A leucine stands out from a helix of the target, beside a strand whose backbone is free to pair with a partner. That target is UPF0102 protein F8C82_14500, from Flavobacteriia, and our design is a 66-residue minibinder.

Target sequence: MKNTKQNIGSEGENLAATHLKSLGYEIIGRNLRIKNDELDILAKDGEMLVFVEVKTRVSDTYGVPEDFVNYQKEQHMIRFAENYIFENDWRGESRFDIVAVHYQGRNTVLRHIVDAFYPSA

Starting binder: LKLDPENKKVTSADGKREYILLIDDNGKAYLGYYKFSEPPNIITILSYENLTDEEKEIFAILLAAQ

The two are predicted to dock like this:
Amino acid sequence: MKNTKQNIGSEGENLAATHLKSLGYEIIGRNLRIKNDELDILAKDGEMLVFVEVKTRVSDTYGVPEDFVNYQKEQHMIRFAENYIFENDWRGESRFDIVAVHYQGRNTVLRHIVDAFYPSA
Amino acid sequence: LKLDPENKKVTSADGKREYILLIDDNGKAYLGYYKFSEPPNIITILSYENLTDEEKEIFAILLAAQ
Repeated sequence: MKNTKQNIGSEGENLAATHLKSLGYEIIGRNLRIKNDELDILAKDGEMLVFVEVKTRVSDTYGVPEDFVNYQKEQHMIRFAENYIFENDWRGESRFDIVAVHYQGRNTVLRHIVDAFYPSA
Repeated sequence: LKLDPENKKVTSADGKREYILLIDDNGKAYLGYYKFSEPPNIITILSYENLTDEEKEIFAILLAAQ
């Protein structure tokens, strides 16, 4: 119901993971950490390693603007990916995706943004 | 209604939406749809209490196709 950001975030993350599995992605892990960097979902799309950020929004009148870009979060994801790729000797392709989950009262709209940003393309 | 048996999708009677089933790790099933007029990366996930009669039928079809 009307609840904490943590409850909204974990439900949104569950929906995001469910969406990725419906596309045939393999979920490697969720809520991963390397040092001080976190990742919401790590998946594989065939031979592609996919680092996923889940953004959850509610059509509530409070909070920061929904279109605000969090550069700091992108940097955390990039460092996570670099460390993960190094630690696991990953030699394949990788990318960064965003799954935006927007609670619109009775319905939820999920938007999957493939290749959402490029740290060093 | 048109069932796509290969991908387990159902096209709405008006031809404007394509419905899919989403099943989470706890086994909870959700009915979602894409609109053909919008990019396919946007999915609306429906509340159980607001399913139309057509959507209830679609949900049953998709559940049976599992």

The leucine is Leu15, and the binder's Tyr30 and Ile45 rest against it. Alongside, binder residues Asn41, Ile43 and Ile45 form backbone hydrogen bonds with the target's His112, Leu110 and Thr108, joining the proteins strand to strand. The binder's Asp24 hydrogen-bonds to target Asn14, and its Asp25 forms a salt bridge with target Lys21.

All structures and binding changes here are computed, and none is confirmed by measurement. Each variant makes its swaps in the template, meaning the best binder so far.

## Variant 1: Ile45 and Asn50

Problem: What is the expected binding outcome of Ile45 to Asn with Asn50 to Trp?

Solution: Probably greatly diminished binding. In the template, Ile45 covers target Leu15 and Asn50 hydrogen-bonds to target Arg106. The variant has no reliable bound structure. A polar amide is plausibly a poor neighbour for leucine, though the bulky tryptophan may contribute too. The template stays.

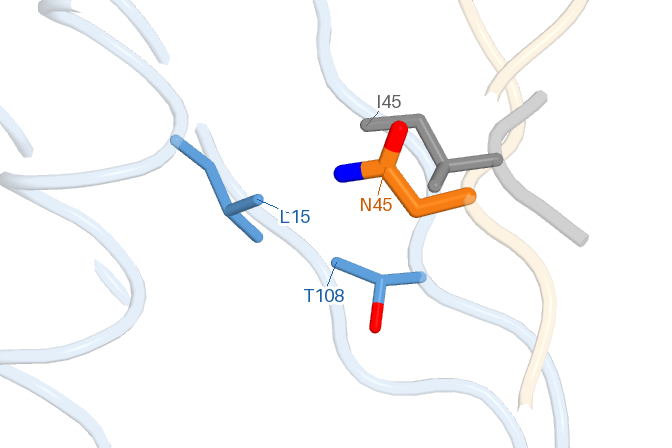
Ile45 to Asn, with the old side chain in gray, the new one in orange and target Leu15 and Thr108 in blue. Here and below, any dashes link polar atoms that lie close in one sampled model; the text goes by what most predictions agree on, which may be fewer bonds.

## Variant 2: Leu22 and Asn41

Problem: Should we worry that Leu22 to Ala with Asn41 to Gly might wreck binding?

Solution: No, predicted binding is about the same, and the template stays. Leu22 leans on target Thr18, whereas alanine only grazes Thr18 and Ser22. Gly41 loses asparagine's side-chain hydrogen bond to target His112 but keeps the backbone one. Binder Tyr30 gains a hydrogen bond to target Asn14, which may offset the losses.

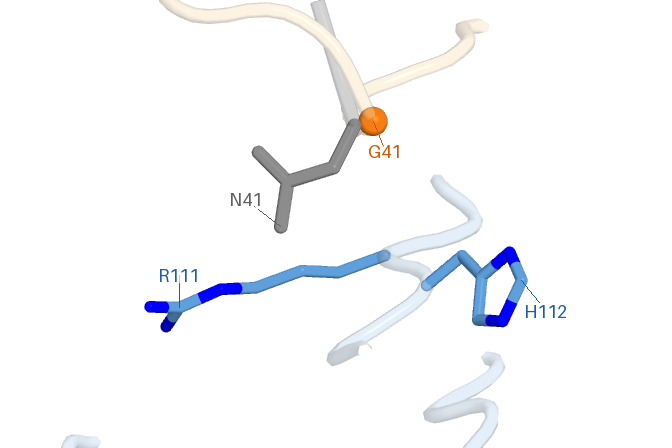
Asn41 to Gly beside target Arg111 and His112.

## Variant 3: Tyr30 and Ile45

Problem: Which binds more strongly, the template or a variant with Tyr30 to Arg and Ile45 to Leu?

Solution: The template is predicted to, so we keep it. Leu45 still meets target Leu15 and pairs with Thr108, but Arg30 leaves Leu15 to hydrogen-bond with that threonine. Binder Asp24 also loses its bond to target Asn14. Taking an aromatic ring off the leucine may be part of the cost.

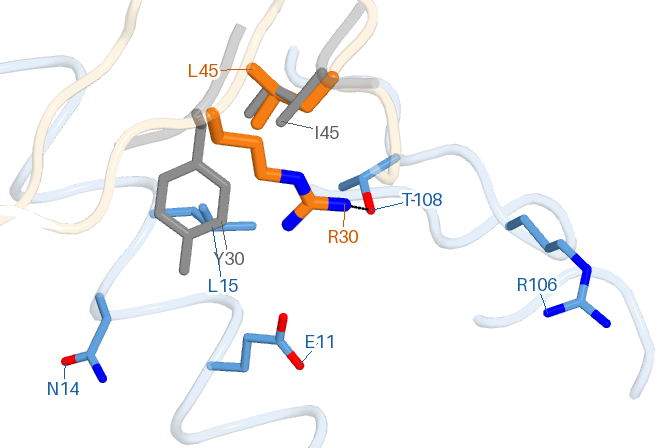
Ile45 to Leu and Tyr30 to Arg near target Asn14, Leu15 and Thr108.

## Variant 4: Tyr30 and Asn41

Problem: How does binding shift, if at all, with Tyr30 to Ile and Asn41 to Phe?

Solution: It is predicted to shift downward, and both swaps are dropped. Phe41 keeps the backbone bond and lies against target His112, but Ile30 finds no lasting contact, and binder Asp24's hydrogen bond to target Asn14 disappears. Isoleucine is hydrophobic, yet probably lacks tyrosine's reach toward target Leu15.

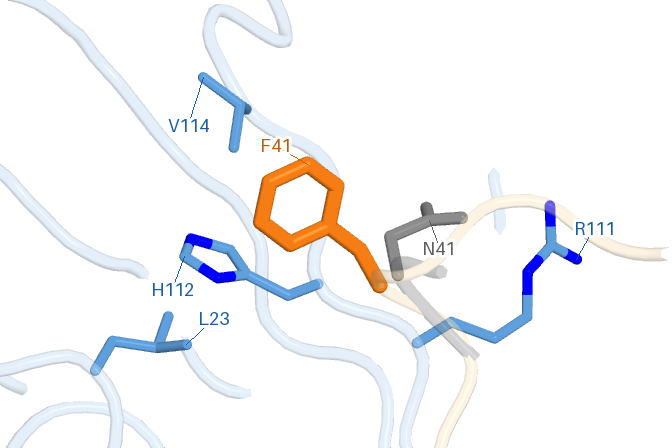
Asn41 to Phe among target Leu23, Arg111, His112 and Val114.

## Variant 5: Glu38 and Ile43

Problem: What should we expect from Glu38 to Leu with Ile43 to Leu?

Solution: Probably weaker binding, so the template stands. Position 38 has no consistent target contact either way. Ile43 touches target His19 and Leu110, while Leu43 retains only Leu110. Binder Tyr34 picks up target His19 and Ser22, but the hydrogen bond to target Asn14 goes. Isoleucine's branching may fit this spot better.

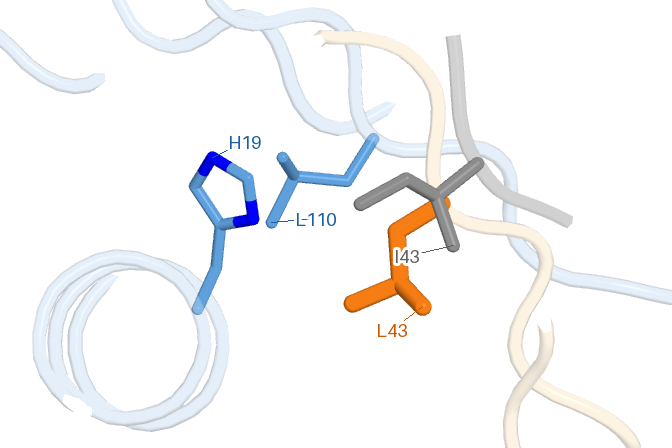
Ile43 to Leu beside target His19 and Leu110.

## Variant 6: Leu22 and Asn50

Problem: Is there reason to worry about Leu22 to Tyr with Asn50 to Asp?

Solution: Yes, binding is predicted to worsen, and neither swap is kept. Tyr22 reaches beyond target Thr18 to Ser22 and His19, hydrogen-bonding to the histidine. Asp50 turns a hydrogen bond with target Arg106 into a salt bridge. Binder Asp24, however, loses its bond to target Asn14, which may outweigh these gains.

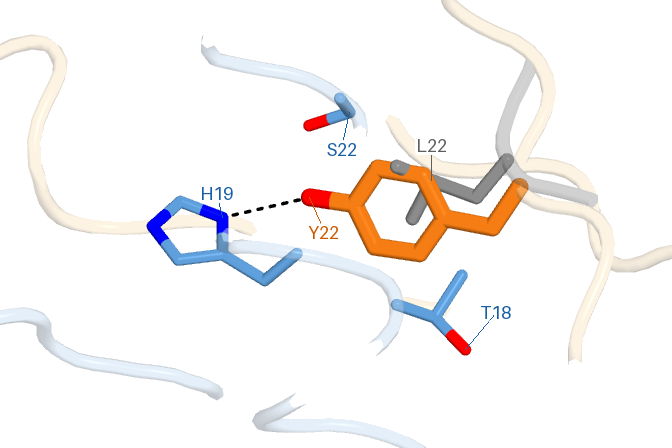
Leu22 to Tyr with target Thr18, His19 and Ser22.

## Variant 7: Asp24 and Ile45

Problem: How does Asp24 to Glu with Ile45 to Asn rank against the template?

Solution: The template is predicted to bind far more strongly, and it stays. The variant cannot be placed with confidence. Glutamate lengthens the side chain that bonded to target Asn14, and asparagine removes hydrophobic cover from target Leu15. Both variants carrying Asn45 fare very poorly, which casts suspicion on it without isolating it.

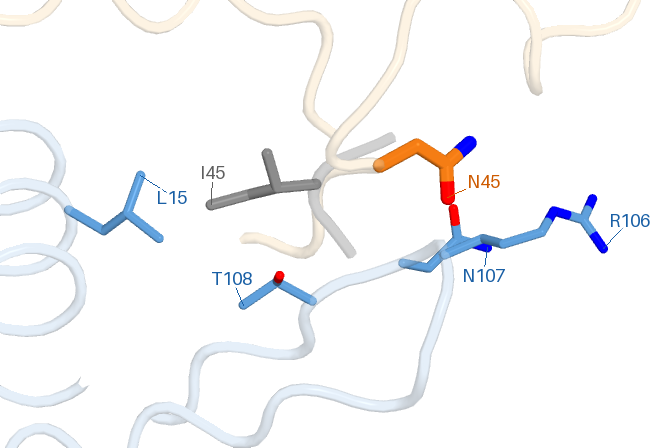
Ile45 to Asn, laid onto the template's pose, near target Leu15, Asn107 and Thr108.

## Variant 8: Ile23 and Thr44

Problem: Does binding move with Ile23 to Ser and Thr44 to Glu?

Solution: It falls sharply in the prediction, so the template remains. The binder also sits differently. Ile23 only brushes target Thr18, but Ser23 makes backbone hydrogen bonds with target Gln6, Asn7 and Ile8. Position 44 leaves target Asn107 for Arg106 and Thr108. These contacts belong to another arrangement, apparently a poorer one.

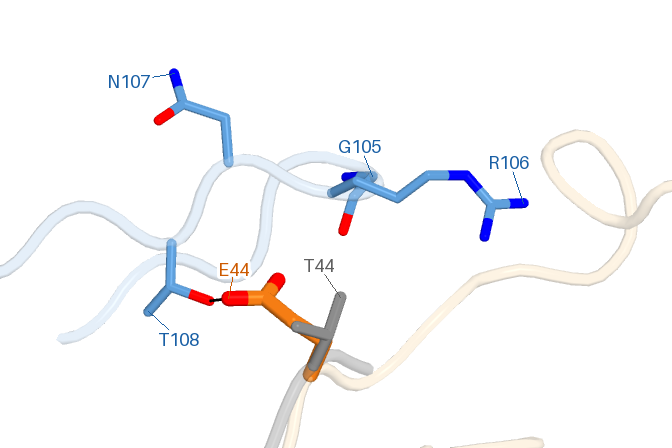
Thr44 to Glu, with the old binder laid onto the new pose, near target Arg106, Asn107 and Thr108.

## Variant 9: Ile43 and Asn50

Problem: What is the likely outcome of Ile43 to Tyr with Asn50 to Asp?

Solution: Much weaker predicted binding, and the template is unchanged. Tyr43 keeps isoleucine's contacts with target His19 and Leu110 and adds a hydrogen bond to the histidine. Asp50 again forms a salt bridge with target Arg106. The contacts look attractive and do not explain the drop.

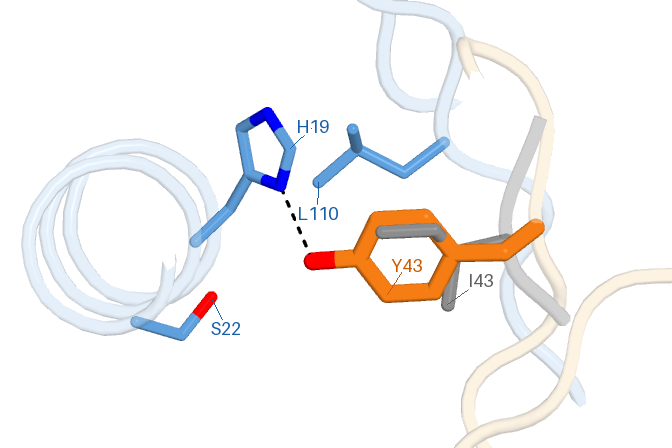
Ile43 to Tyr beside target His19, Ser22 and Leu110.

## Variant 10: Asn41 and Glu55

Problem: Could Asn41 to Asp with Glu55 to Asp harm binding?

Solution: Yes, it is expected to weaken, so both swaps go. Position 55, in the binder's helix, has no stable target contact before or after. Asp41 keeps the backbone pairing with target His112 but cannot donate the hydrogen bond that asparagine's amide does. Binder Asp24's bond to target Asn14 also vanishes, and either loss could matter.

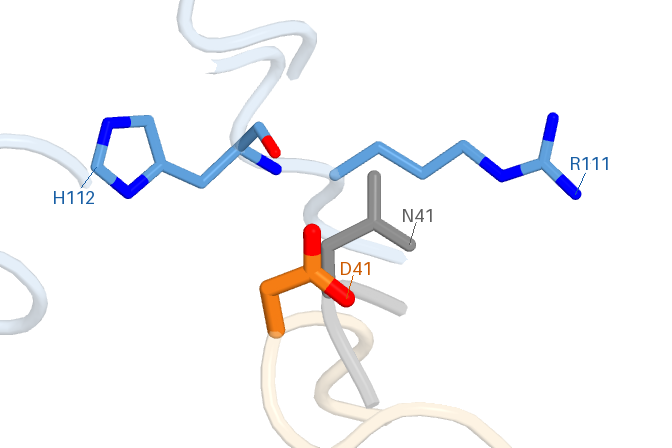
Asn41 to Asp beside target Arg111 and His112.

## Variant 11: Leu22 and Asn41

Problem: Which is stronger, the template or Leu22 to Ile with Asn41 to Leu?

Solution: The template, by a wide predicted margin, and we keep it. Its Leu22 touches target Thr18 and its Asn41 bonds to target His112, whereas the variant yields no trustworthy complex. A greasy residue may suit the loop at 41 poorly, but the altered branching at 22 could also be responsible.

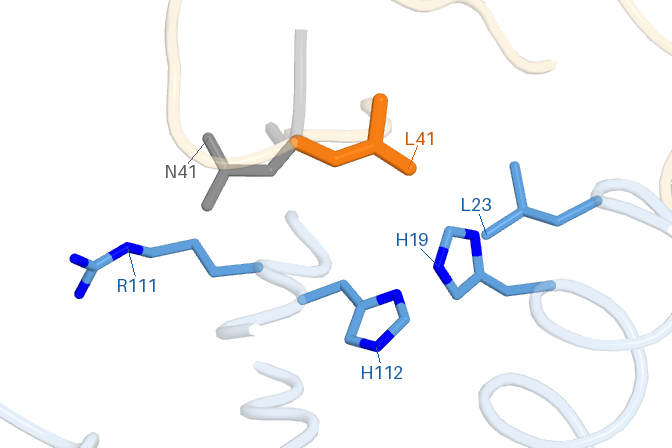
Asn41 to Leu with target His19, Leu23, Arg111 and His112.

## Variant 12: Asn41 and Ser47

Problem: How, if at all, does binding respond to Asn41 to Asp with Ser47 to Pro?

Solution: Computed binding hardly shifts, so the template stays. Asp41 keeps the backbone bond to target His112 and this time forms a salt bridge with Arg111. Ser47's backbone bond to target Asn107 gives way to proline resting on target Arg106. Gains and losses may roughly cancel.

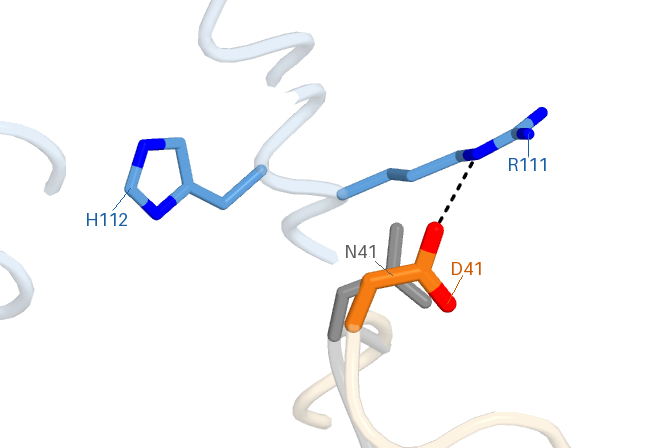
Asn41 to Asp with target Arg111 and His112.

## Variant 13: Leu1 and Glu38

Problem: What is the expected outcome of Leu1 to Met with Glu38 to Leu?

Solution: Probably improved binding, and this becomes the template. Neither position holds a target contact before or after, but binder Leu22 now also lies against target His19 and Ser22. The effect looks indirect, perhaps a small change in how the binder settles. Leu38 also appears in the weaker variant 5, so it guarantees nothing.

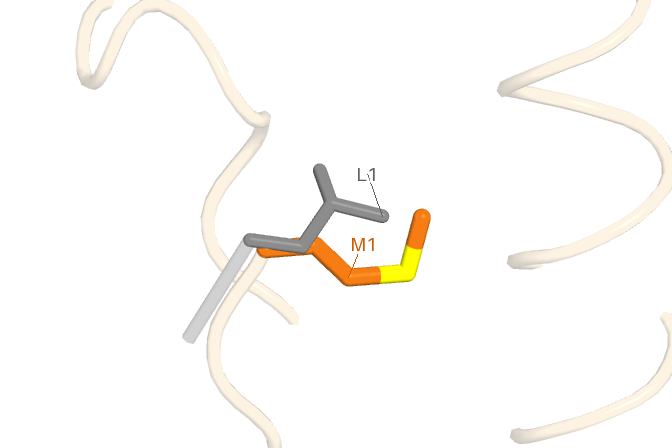
Leu1 to Met, with no target residue close enough to draw.

## Variant 14: Ile20 and Asp24

Problem: Should Ile20 to Asn with Asp24 to His worry us?

Solution: Yes, predicted binding is far worse, and the new template holds. There, Ile20 skims target Ser22, while Asp24 bonds to target Asn14 and touches Thr18. The variant's placement is uncertain. Histidine may be unable to stand in for the small carboxylate, or asparagine may unsettle the binder's strand.

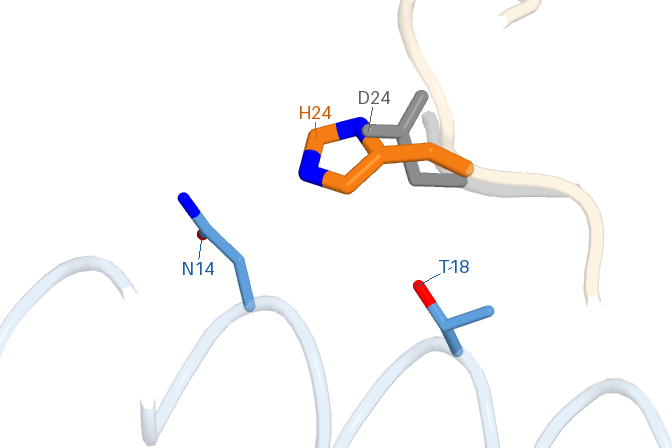
Asp24 to His beside target Asn14 and Thr18.

## Variant 15: Ile20 and Leu46

Problem: How does Ile20 to Leu with Leu46 to Arg rank against the template?

Solution: The variant is predicted to be stronger and takes over as template. Position 20 still only skims target Ser22. Leu46 scarcely reaches target Asn107, but Arg46 hydrogen-bonds to it, despite the like charge of target Arg106 nearby. Binder Asp24 and Ile43 settle against target Asn14 and His19 respectively, while binder Leu22 loses its packing on the helix. The new bond and the reseating may both help.

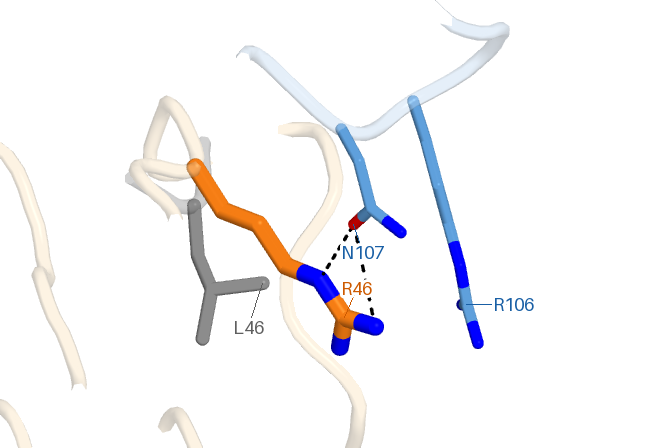
Leu46 to Arg beside target Arg106 and Asn107.

## Variant 16: Ile43 and Arg46

Problem: Which way, if any, does binding shift with Ile43 to Lys and Arg46 to Asn?

Solution: Steeply downward in the prediction, so neither swap is kept. The template has Ile43 against target His19 and Arg46 bonded to target Asn107, but no dependable arrangement emerges for the variant. Lysine may put a charge where a nonpolar group fits, and asparagine lacks arginine's reach.

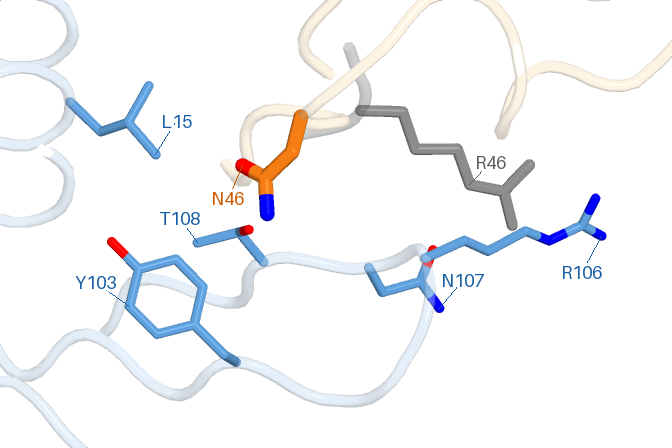
Arg46 to Asn, laid onto the template's pose, near target Arg106, Asn107 and Thr108.

## Variant 17: Arg46 and Thr52

Problem: What do we expect from Arg46 to Lys with Thr52 to Asp?

Solution: Probably little change in binding, and the template stays. Lys46 gives up the hydrogen bond and only brushes target Arg106 and Asn107. Asp52 loses threonine's faint contact with that arginine. This suggests the hydrogen bond from position 46 is not essential.

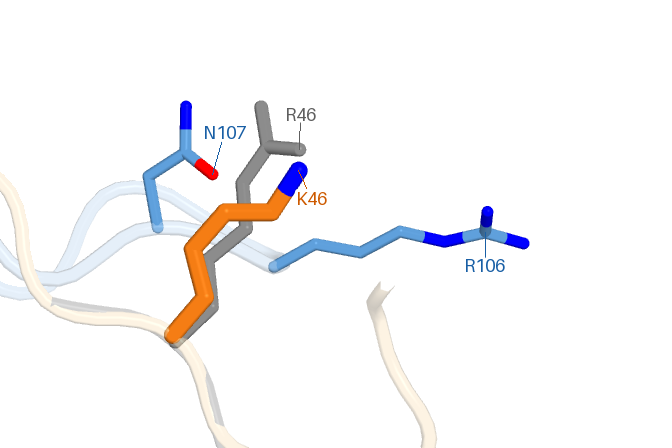
Arg46 to Lys beside target Arg106 and Asn107.

## Variant 18: Ile42 and Arg46

Problem: Might Ile42 to Trp with Arg46 to His damage binding?

Solution: Yes, it is predicted to worsen greatly, and both swaps are dropped. In the template, Ile42 lies along target Arg111 and Arg46 bonds to target Asn107. The variant has no convincing bound structure. Tryptophan may be too bulky for the paired strands, though histidine could share the blame.

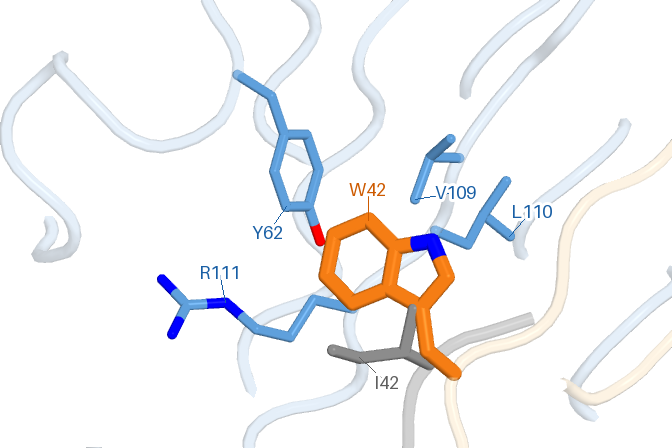
Ile42 to Trp, laid onto the template's pose, near target Tyr62, Val109, Leu110 and Arg111.

## What this target wants

The best design is variant 15, which carries Leu1 to Met, Ile20 to Leu, Glu38 to Leu and Leu46 to Arg. It is predicted to bind far better than the start, with a confidently modelled interface.

Final binder: MKLDPENKKVTSADGKREYLLLIDDNGKAYLGYYKFSLPPNIITIRSYENLTDEEKEIFAILLAAQ

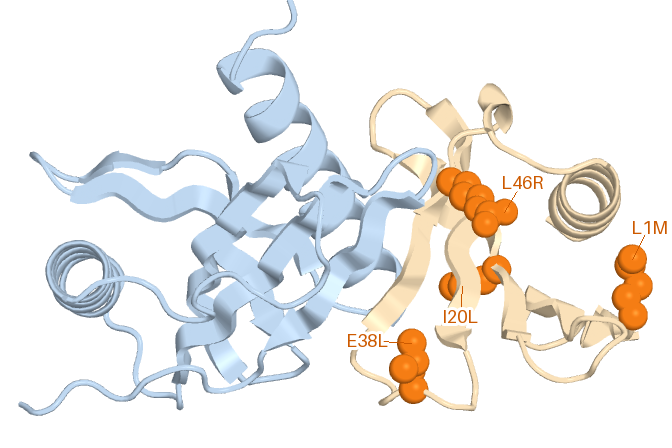
The final complex, with the target in pale blue, the binder in pale orange and side chains that differ from the start as orange spheres.

Because the swaps come in pairs, preferences at single positions are inferences. The predictions favor a binder strand whose backbone pairs with target Thr108, Leu110 and His112. Along it they favor isoleucines: Ile42 against target Arg111, Ile43 against target His19, and Ile45 over target Leu15 and Leu110. Binder Thr44 rests on target Asn107.

Facing the target's helix, they favor a long aromatic side chain at binder position 30, where tyrosine covers target Leu15 and, in the final design, hydrogen-bonds to Glu11. Binder Asp25 pairs with target Lys21, and binder Asp24 with target Asn14, a hydrogen bond whose loss repeatedly accompanies weaker predicted binding.

At the binder's edges, the predictions favor asparagine at 41, though glycine or aspartate can be tolerated, along with a long basic residue at 46 and neutral Asn50 beside target Arg106. They argue against asparagine at 45, replacing Ile43, tryptophan at 42 and large hydrophobic groups at 41. They also give little reason to chase extra hydrogen bonds or salt bridges at the expense of this core fit.